The site on bacterial acyl carrier protein poses a mixed chemical problem: it is rich in aspartate and glutamate, with small and hydrophobic side chains in between. An antibody has to cover this surface while making up for the water it strips from the carboxylates.

The target sequence is: MANAITEEAVQKTVYEALPQFGVDEGDITREATFEDLDVDSLDLAELSQIIEDEYGVALKGDDVGKIKTVGDAIDLVVQKGA

The starting antibody Fv is: VH: QVQLQQSRAELARPGASVKMSCKASGYPLTKLEIQWVKQRPGQALEWIGYIHLYFDLIKNNQKFKDKATLTADKSSSTAYMQLSSLTSDDSAVYYCARNSIKADYWGQGTTLTVSS VL: DIVLTQSPAILSVTPGDSVSLSCRASQSVDNDLHWYQQRSHESPRLLITYASKSLSGIPSRFSGNGSGTDFTLNINSVETEDFGMYFCQQFNWDSGTFGGGTKLEIK

This is the structural model for those sequences.
């Protein structure tokens, strides 16, 4: 069963995933850009897979390329799961 | 070790088509992202386009929209580029590459010669 | 539709000289500007990404700066292995293009 899709739950998932890509926990904020965190498209694909496994939400297509901040990613997942 | 291995040199006639391959090893199959680049002898690099399998994204330079078709096969970890309606202007070395701050990998290049 | 203009086309220098290579974009590319080195008969390699971020293993004599339309690659104290071609590339999720290149050659 997919978990309930809330901002709080998705933020926790994302904040726990980013250190797996070498991101310092102290740098993670909703306003931080993935560029500044040195998160590349491979890392974003890994993050998207984690989200799909947890919530059943697939991040695909051109909209993914427009995600700039950690907060953008969280909001997109919540929007797509609503 | 991550490697991008490109297919052998190709010799083709004008008007034909060729399909080149770029096989990734040591790299997650389902998350393959590959840029394709053309370089004629003594010339600058030209961006052809890229493909990202996980996000279902394919983007082409408009110049190559009707010339190059980018595909990939997850089961073989291989990206492909097909060039159609070949002319002598298509004679070049073609590279595949994965470029980021974390991963800069280039294939060795595939030389295409189009001659009559 | 973005055009990148690199200058000069050829830069003739002696090892030990410091040089700057220019890349100018026809419209703002923010910091989506990347620098590549290509030695003779080799595949290119990425030196600098996002205008100023050096890849791991790139010598510290290479640095980049700029944003928007005007970008510079700096090579402090050129070494013999640095001779070759240098290309700038605009690249993001939507598009990509290369500049015409600068040849760095021995004087």
């Amino acid at each position: 069963m997919a978990n309930a899709i809330t901002e709080e739950a998705v933020q926790k998932t994302v904040y726990e995933a980013l250190p797996q890509f070498g991101v310092d926990e102290g740098d993670i904020t909703r306003e931080a850009t993935f560029e500044d965190l040195d998160v590349d498209s491979l890392d974003l694909a890994e993050l998207s897979q984690i989200i799909e496994d947890e919530y059943g939400v697939a991040l695909k297509g051109d909209d993914v390329g427009k995600i700039k901040t950690v907060g953008d990613a969280i909001d997109l997942v919540v929007q797509k799961g609503a | 070790q991550v490697q991008l291995q490109q297919s052998r040199a190709e010799l083709a006639r004008p008007g034909a088509s060729v399909k080149m391959s770029c096989k990734a090893s040591g790299y997650p199959l389902t998350k393959l992202e590959i840029q394709w680049v053309k370089q004629r002898p003594g010339q600058a690099l030209e961006w052809i386009g890229y493909i990202h399998l996980y996000f279902d994204l394919i983007k082409n330079n408009q110049k190559f929209k009707d010339k190059a078709t980018l595909t990939a096969d997850k089961s073989s970890s291989t990206a492909y580029m097909q060039l159609s309606s070949l002319t002598s202007d298509d004679s070049a070395v073609y590279y595949c590459a994965r470029n980021s701050i974390k991963a800069d990998y280039w294939g060795q290049g595939t030389t295409l010669t189009v001659s009559s | 539709d973005i055009v990148l203009t690199q200058s000069p086309a050829i830069l003739s220098v002696t090892p030990g000289d410091s040089v700057s290579l220019s890349c100018r974009a026809s419209q703002s590319v923010d910091n989506d500007l990347h620098w590549y080195q290509q030695r003779s008969h080799e595949s290119p390699r990425l030196l600098i990404t996002y205008a100023s971020k050096s890849l791991s293993g790139i010598p510290s004599r290479f640095s980049g700066n700029g944003s928007g339309t005007d970008f510079t690659l700096n090579i402090n104290s050129v070494e013999t292995e640095d001779f070759g071609m240098y290309f700038c590339q605009q690249f993001n999720w939507d598009s990509g293009t290369f500049g015409g290149g600068t040849k760095l050659e021995i004087k």

Numbering is sequential along each chain, and antibody residues are marked heavy or light. All structures and binding outcomes here are computed, not measured. Each trial mutates the running best, initially the starting Fv, and is compared with it.

## Trial 1: heavy His52

Heavy histidine 52, a CDR-H2 residue that only grazes target Ser41 and Ala45, is mutated to phenylalanine. The mutation is predicted to improve binding and joins the running best. Phe52 rests against both residues, and light Lys53 gains packing with target Glu35. The larger, less polar ring probably fills the space over these small side chains better.

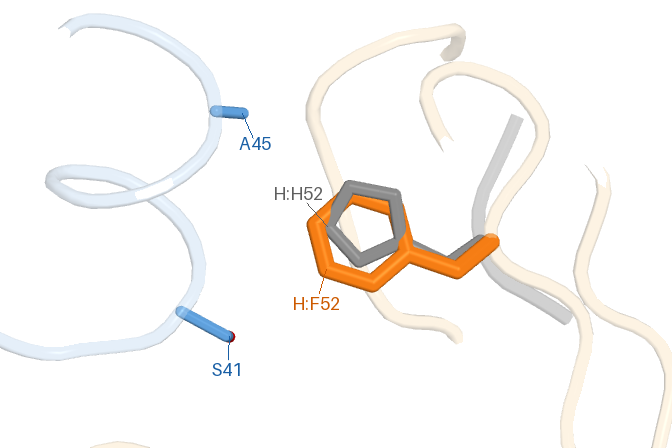
Heavy histidine 52 to phenylalanine, with the old side chain in gray, the new one in orange, and target Ser41 and Ala45 in blue. Here and below, any dashes link polar atoms that lie close in one sampled model; some don't hold up in repeat predictions, and the text doesn't count them.

## Trial 2: heavy Lys31

In CDR-H1, heavy lysine 31 lies against target Ala45 and Glu46 and forms a salt bridge with the latter. Changing it to phenylalanine is predicted to weaken binding, so lysine stays. The ring touches both residues and target Gln49, but the salt bridge goes, as does that between heavy Arg98 and target Asp40. Heavy Tyr27 and Ile101 also lose packing, so the cost may lie partly beyond the mutated position.

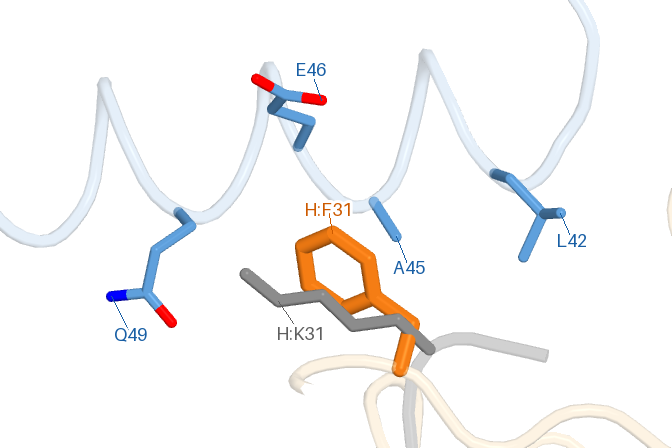
Heavy lysine 31 to phenylalanine, beside target Leu42, Ala45, Glu46 and Gln49.

## Trial 3: heavy Ser100

Heavy serine 100 to arginine replaces a CDR-H3 residue that sits against target Asp40 and hydrogen-bonds to it. This is predicted to impair binding severely and is dropped. The variant cannot be placed reliably on the target. Arginine may simply be too large here, despite its complementary charge.

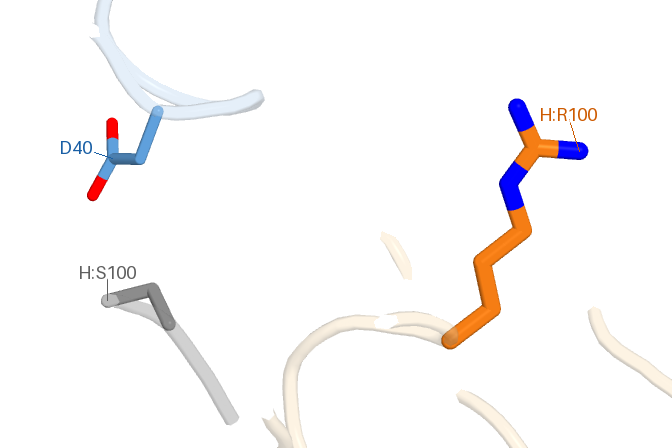
Heavy serine 100 to arginine, overlaid on the earlier pose near target Asp40.

## Trial 4: heavy Phe55

Heavy phenylalanine 55 in CDR-H2 covers target Leu44, Ala45, Ser48, Leu59 and Val64, and shares a backbone hydrogen bond with target Gly61. Mutation to arginine is predicted to weaken binding greatly, and phenylalanine is retained. No dependable bound structure emerges, but burying a charge on this largely nonpolar patch is probably costly.

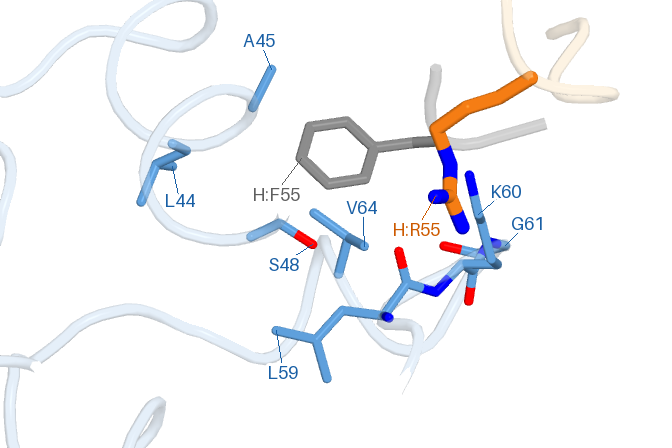
Heavy phenylalanine 55 to arginine, overlaid on the earlier pose among target Leu44, Ala45, Ser48, Leu59 and Val64.

## Trial 5: light Trp93

Light tryptophan 93, which lies across target Ser41, Val64 and Gly65 from CDR-L3, is changed to leucine. The mutation is predicted to impair binding sharply and is discarded. Its contacts are uncertain, as the modelled arrangement is unreliable. Leucine plausibly cannot span the surface that the broad indole covers.

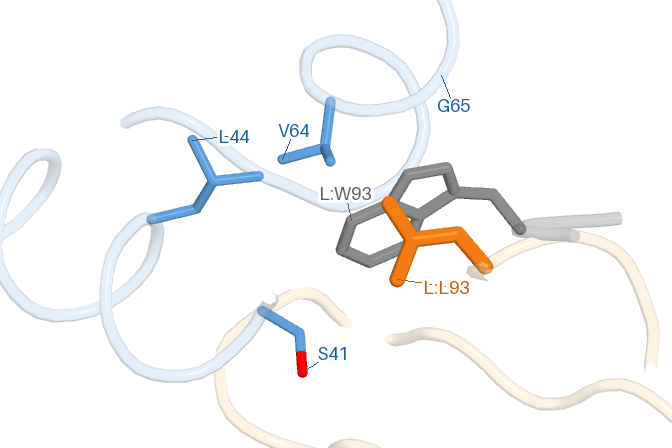
Light tryptophan 93 to leucine, with target Ser41, Leu44, Val64 and Gly65.

## Trial 6: heavy Asp56

Heavy aspartate 56 to glutamate lengthens a CDR-H2 side chain that just brushes target Lys60 and Gly61. Predicted to strengthen binding, it is carried forward. Glu56 now leans on target Lys60, probably thanks to its extra methylene. The opposite charges may help, although no salt bridge appears.

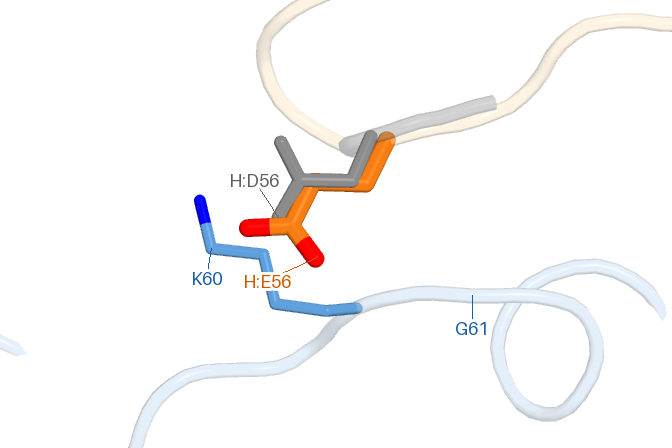
Heavy aspartate 56 to glutamate, near target Lys60 and Gly61.

## Trial 7: heavy Ile101

Heavy isoleucine 101 in CDR-H3 rests on target Asp38. Its mutation to glutamine is predicted to weaken binding substantially, leaving the running best unchanged. Glutamine only skims target Val39 and Asp40, while heavy Tyr27 loses its contacts with target Leu42 and Glu46. The branched, nonpolar isoleucine may help seat the loop.

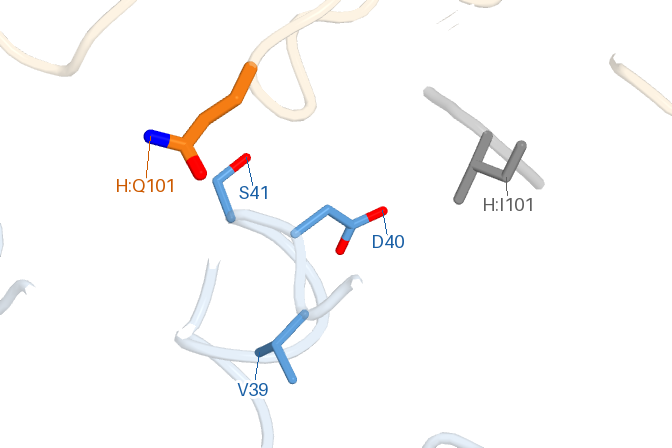
Heavy isoleucine 101 to glutamine near target Val39, Asp40 and Ser41, with the earlier antibody overlaid on the new pose.

## Trial 8: heavy Ile101

The same heavy isoleucine 101, still against target Asp38, is mutated to asparagine. This is predicted to impair binding greatly and is not kept. Asparagine makes only glancing contact with target Asp38, Val39 and Asp40. Hydrogen bonds vanish from heavy Tyr27 to target Glu46 and from heavy Lys102 to the target Phe21 backbone. Neither amide seems able to replace isoleucine's packing.

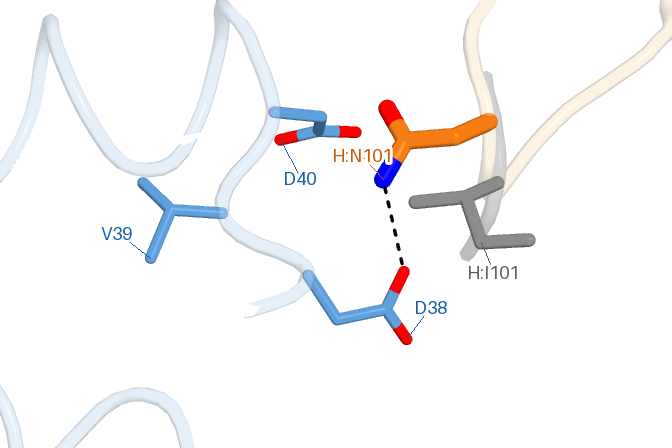
Heavy isoleucine 101 to asparagine, beside target Asp38, Val39 and Asp40.

## Trial 9: heavy Phe52

Heavy phenylalanine 52 to tyrosine adds a hydroxyl to the ring covering target Ser41 and Ala45. The addition is predicted to weaken binding sharply, so phenylalanine remains. Tyrosine still touches target Ser41 and hydrogen-bonds to its backbone, but loses the packing on Ala45; heavy Tyr27 also loses its bond to target Glu46. Accommodating the hydroxyl probably shifts the ring out of a snug fit.

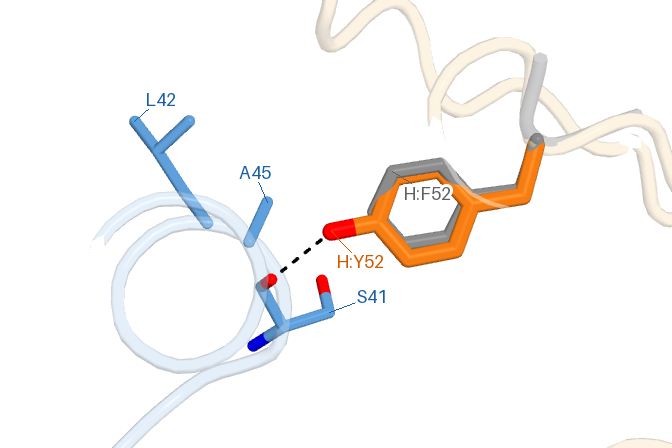
Heavy phenylalanine 52 to tyrosine, with target Ser41, Leu42 and Ala45.

## Trial 10: heavy Thr30

Heavy threonine 30 in CDR-H1, which has no consistent contact with the target, is mutated to glutamate. The change is predicted to improve binding and enters the running best. Glutamate has no lasting target partner either, so the contacts do not explain the gain.

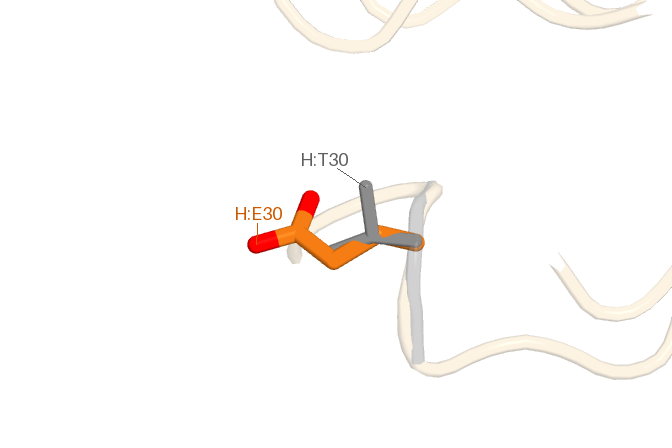
Heavy threonine 30 to glutamate, with no target residue near enough to draw.

## Trial 11: heavy Arg98

Heavy arginine 98 in CDR-H3 forms a salt bridge with target Asp40 and a hydrogen bond with target Ser41. Changing it to leucine is predicted to impair binding, and arginine stays. Leucine does not engage the target, and neighboring CDR-H3 contacts rearrange. The lost charge pairing is a likely cause.

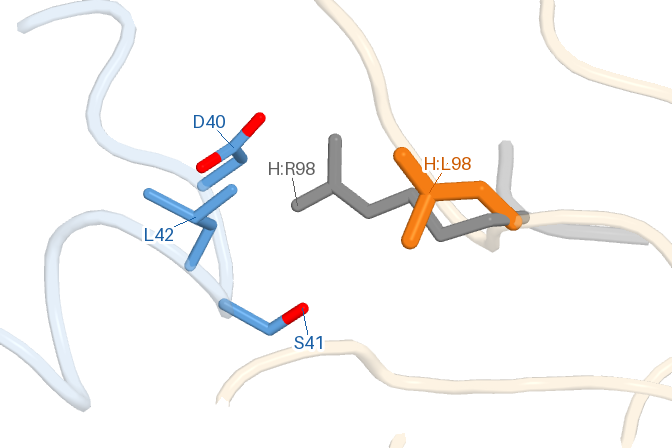
Heavy arginine 98 to leucine, near target Asp40, Ser41 and Leu42.

## Trial 12: light Lys53

Light lysine 53 to tyrosine replaces a CDR-L2 residue that hydrogen-bonds to the target Glu35 backbone and forms a salt bridge with target Asp38. It is predicted to weaken binding severely and is set aside. Tyrosine bonds to target Asp36 instead, and heavy Arg98 and Lys102 lose contacts. A neutral ring seems a poor substitute for a positive charge among these acids.

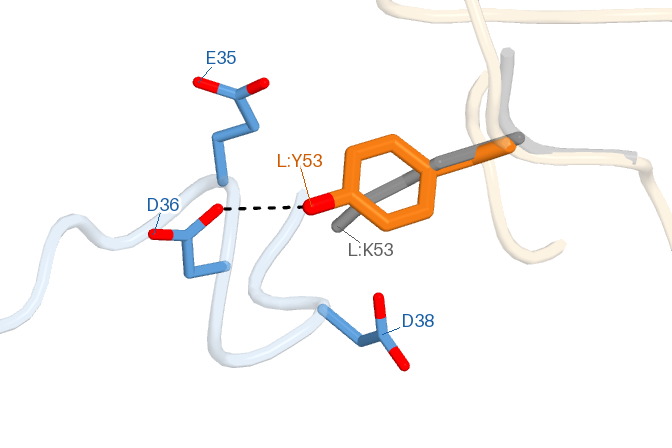
Light lysine 53 to tyrosine, beside target Glu35, Asp36 and Asp38.

## Trial 13: heavy Lys31

Heavy lysine 31, touching target Ala45 and paired with target Glu46, is mutated to valine. Because this is predicted to impair binding, lysine is kept. Valine contacts target Leu42 and Ala45, while heavy Tyr27 loses its hold on target Leu42 and Glu46. Gains elsewhere, including a salt bridge from light Asp32 to target Lys68, apparently do not offset the shorter reach and disturbed neighbors.

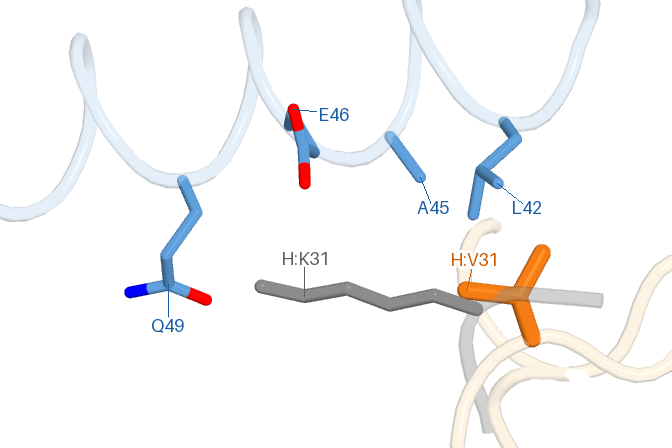
Heavy lysine 31 to valine, with target Leu42, Ala45, Glu46 and Gln49.

## Trial 14: light Lys53

Light lysine 53 is changed to alanine, trimming the side chain that reaches target Asp38 and the Glu35 backbone. The mutation is predicted to weaken binding and is not adopted. Alanine makes no persistent target contact. Lost charge probably hurts both replacements here, and tyrosine's bulk may explain its larger penalty.

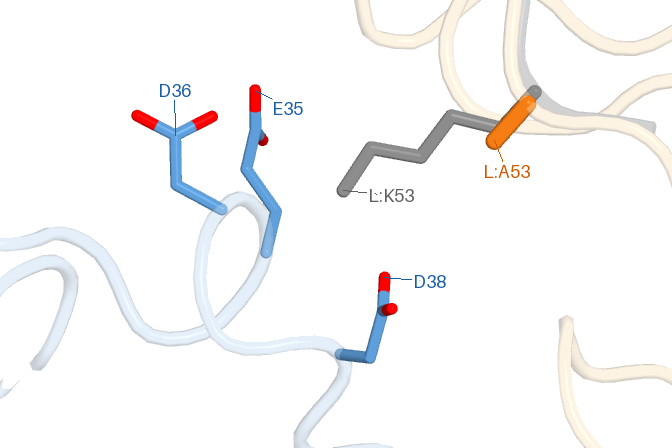
Light lysine 53 to alanine, near target Glu35, Asp36 and Asp38.

## Trial 15: light Tyr50

In CDR-L2, light tyrosine 50 lies against target Glu35. Mutating it to lysine is predicted to impair binding, so the running best stands. Lysine keeps that contact and adds a salt bridge, but CDR-H3 contacts shift, with heavy Ser100 and Lys102 losing packing on target Asp40 and Asp43, respectively. The ring's shape may matter more than another charge pair.

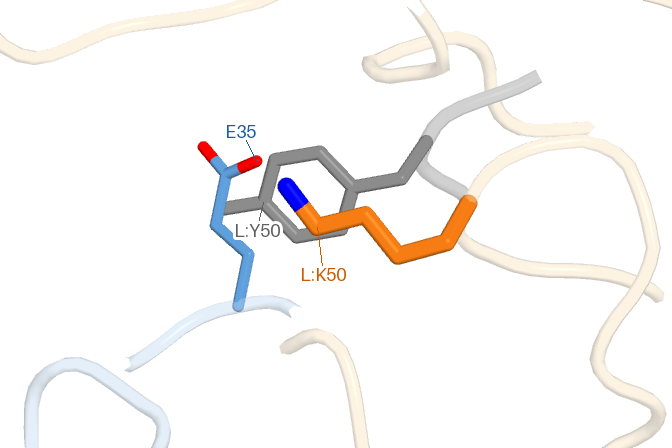
Light tyrosine 50 to lysine, beside target Glu35.

## Trial 16: heavy Lys31

Heavy lysine 31 to glycine removes the side chain that meets target Ala45 and Glu46. This is predicted to weaken binding greatly and is rejected. Glycine scarcely reaches target Leu42, and heavy Glu33 loses packing on target Ser41. Giving up both packing and charge, perhaps with a looser loop, probably accounts for the large drop.

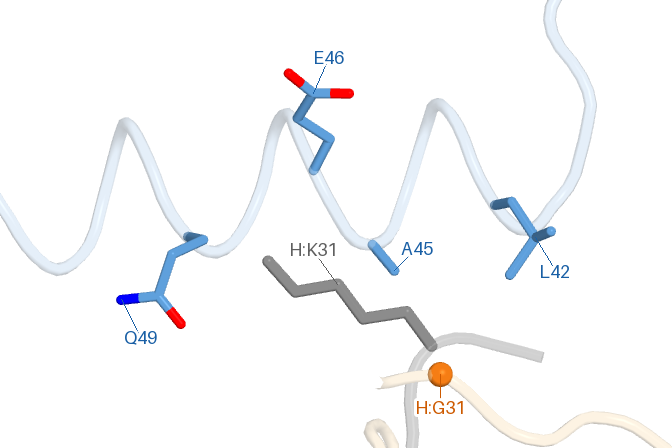
Heavy lysine 31 to glycine, with target Leu42, Ala45, Glu46 and Gln49.

## Trial 17: heavy Lys31

Heavy lysine 31, still against target Ala45 and Glu46, is again mutated to phenylalanine, now with heavy Glu30 and Glu56 present. Binding is predicted to stay about the same, and the running best keeps lysine. The ring lies on target Ala45 and Gln49, without the losses elsewhere seen in trial 2. Its packing may compensate for the salt bridge when the rest of the interface holds.

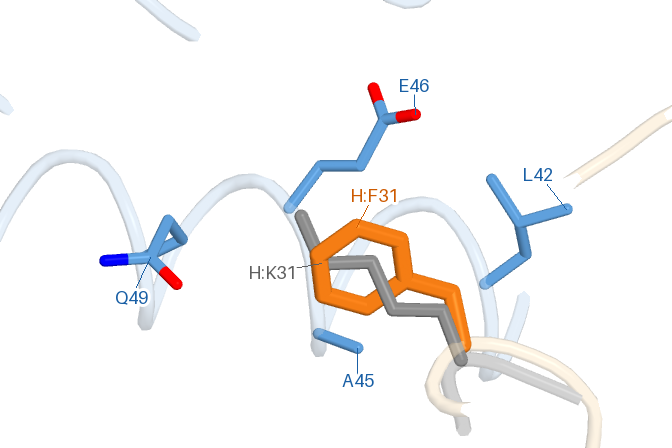
Heavy lysine 31 to phenylalanine, near target Leu42, Ala45, Glu46 and Gln49.

## The overall best design

The best design carries heavy histidine 52 to phenylalanine, heavy aspartate 56 to glutamate and heavy threonine 30 to glutamate. Together they are predicted to improve binding greatly over the start.

Its sequence is: VH: QVQLQQSRAELARPGASVKMSCKASGYPLEKLEIQWVKQRPGQALEWIGYIFLYFELIKNNQKFKDKATLTADKSSSTAYMQLSSLTSDDSAVYYCARNSIKADYWGQGTTLTVSS VL: DIVLTQSPAILSVTPGDSVSLSCRASQSVDNDLHWYQQRSHESPRLLITYASKSLSGIPSRFSGNGSGTDFTLNINSVETEDFGMYFCQQFNWDSGTFGGGTKLEIK

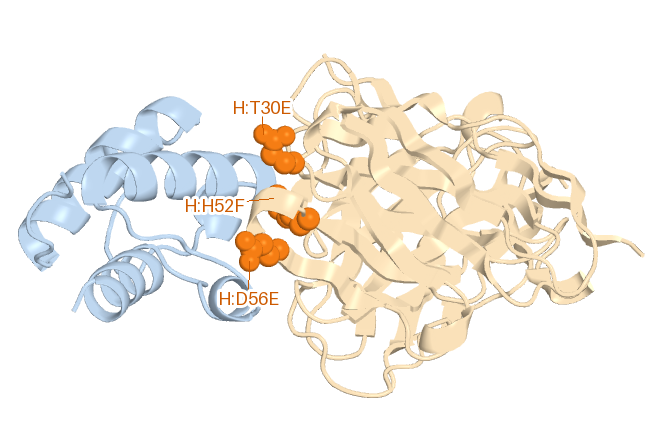
The whole final complex, with the target in pale blue, the antibody in pale orange and the mutated side chains as orange spheres.

## What this target wants

Over the uncharged surface around target Ser41, Leu44, Ala45 and Val64, the predictions favor aromatic rings: heavy Phe52, heavy Phe55 and light Trp93. At the acids, they favor well-placed positive charges, with heavy Arg98 facing target Asp40 and light Lys53 facing target Asp38. Heavy Lys59 and Lys102 also form modelled salt bridges, but are untested.

Heavy position 31 appears to need a long or large side chain, with lysine the most dependable. Glutamate is favored at heavy 56, beside target Lys60, and at heavy 30, for reasons that remain unclear.

The predictions argue against adding charge or polarity merely because the target is acidic. Even beside carboxylates, they prefer small heavy Ser100, nonpolar heavy Ile101 and aromatic light Tyr50 to the replacements tried. They also disfavor buying a new hydrogen bond or salt bridge at the cost of existing packing, as with tyrosine at heavy 52 or lysine at light 50.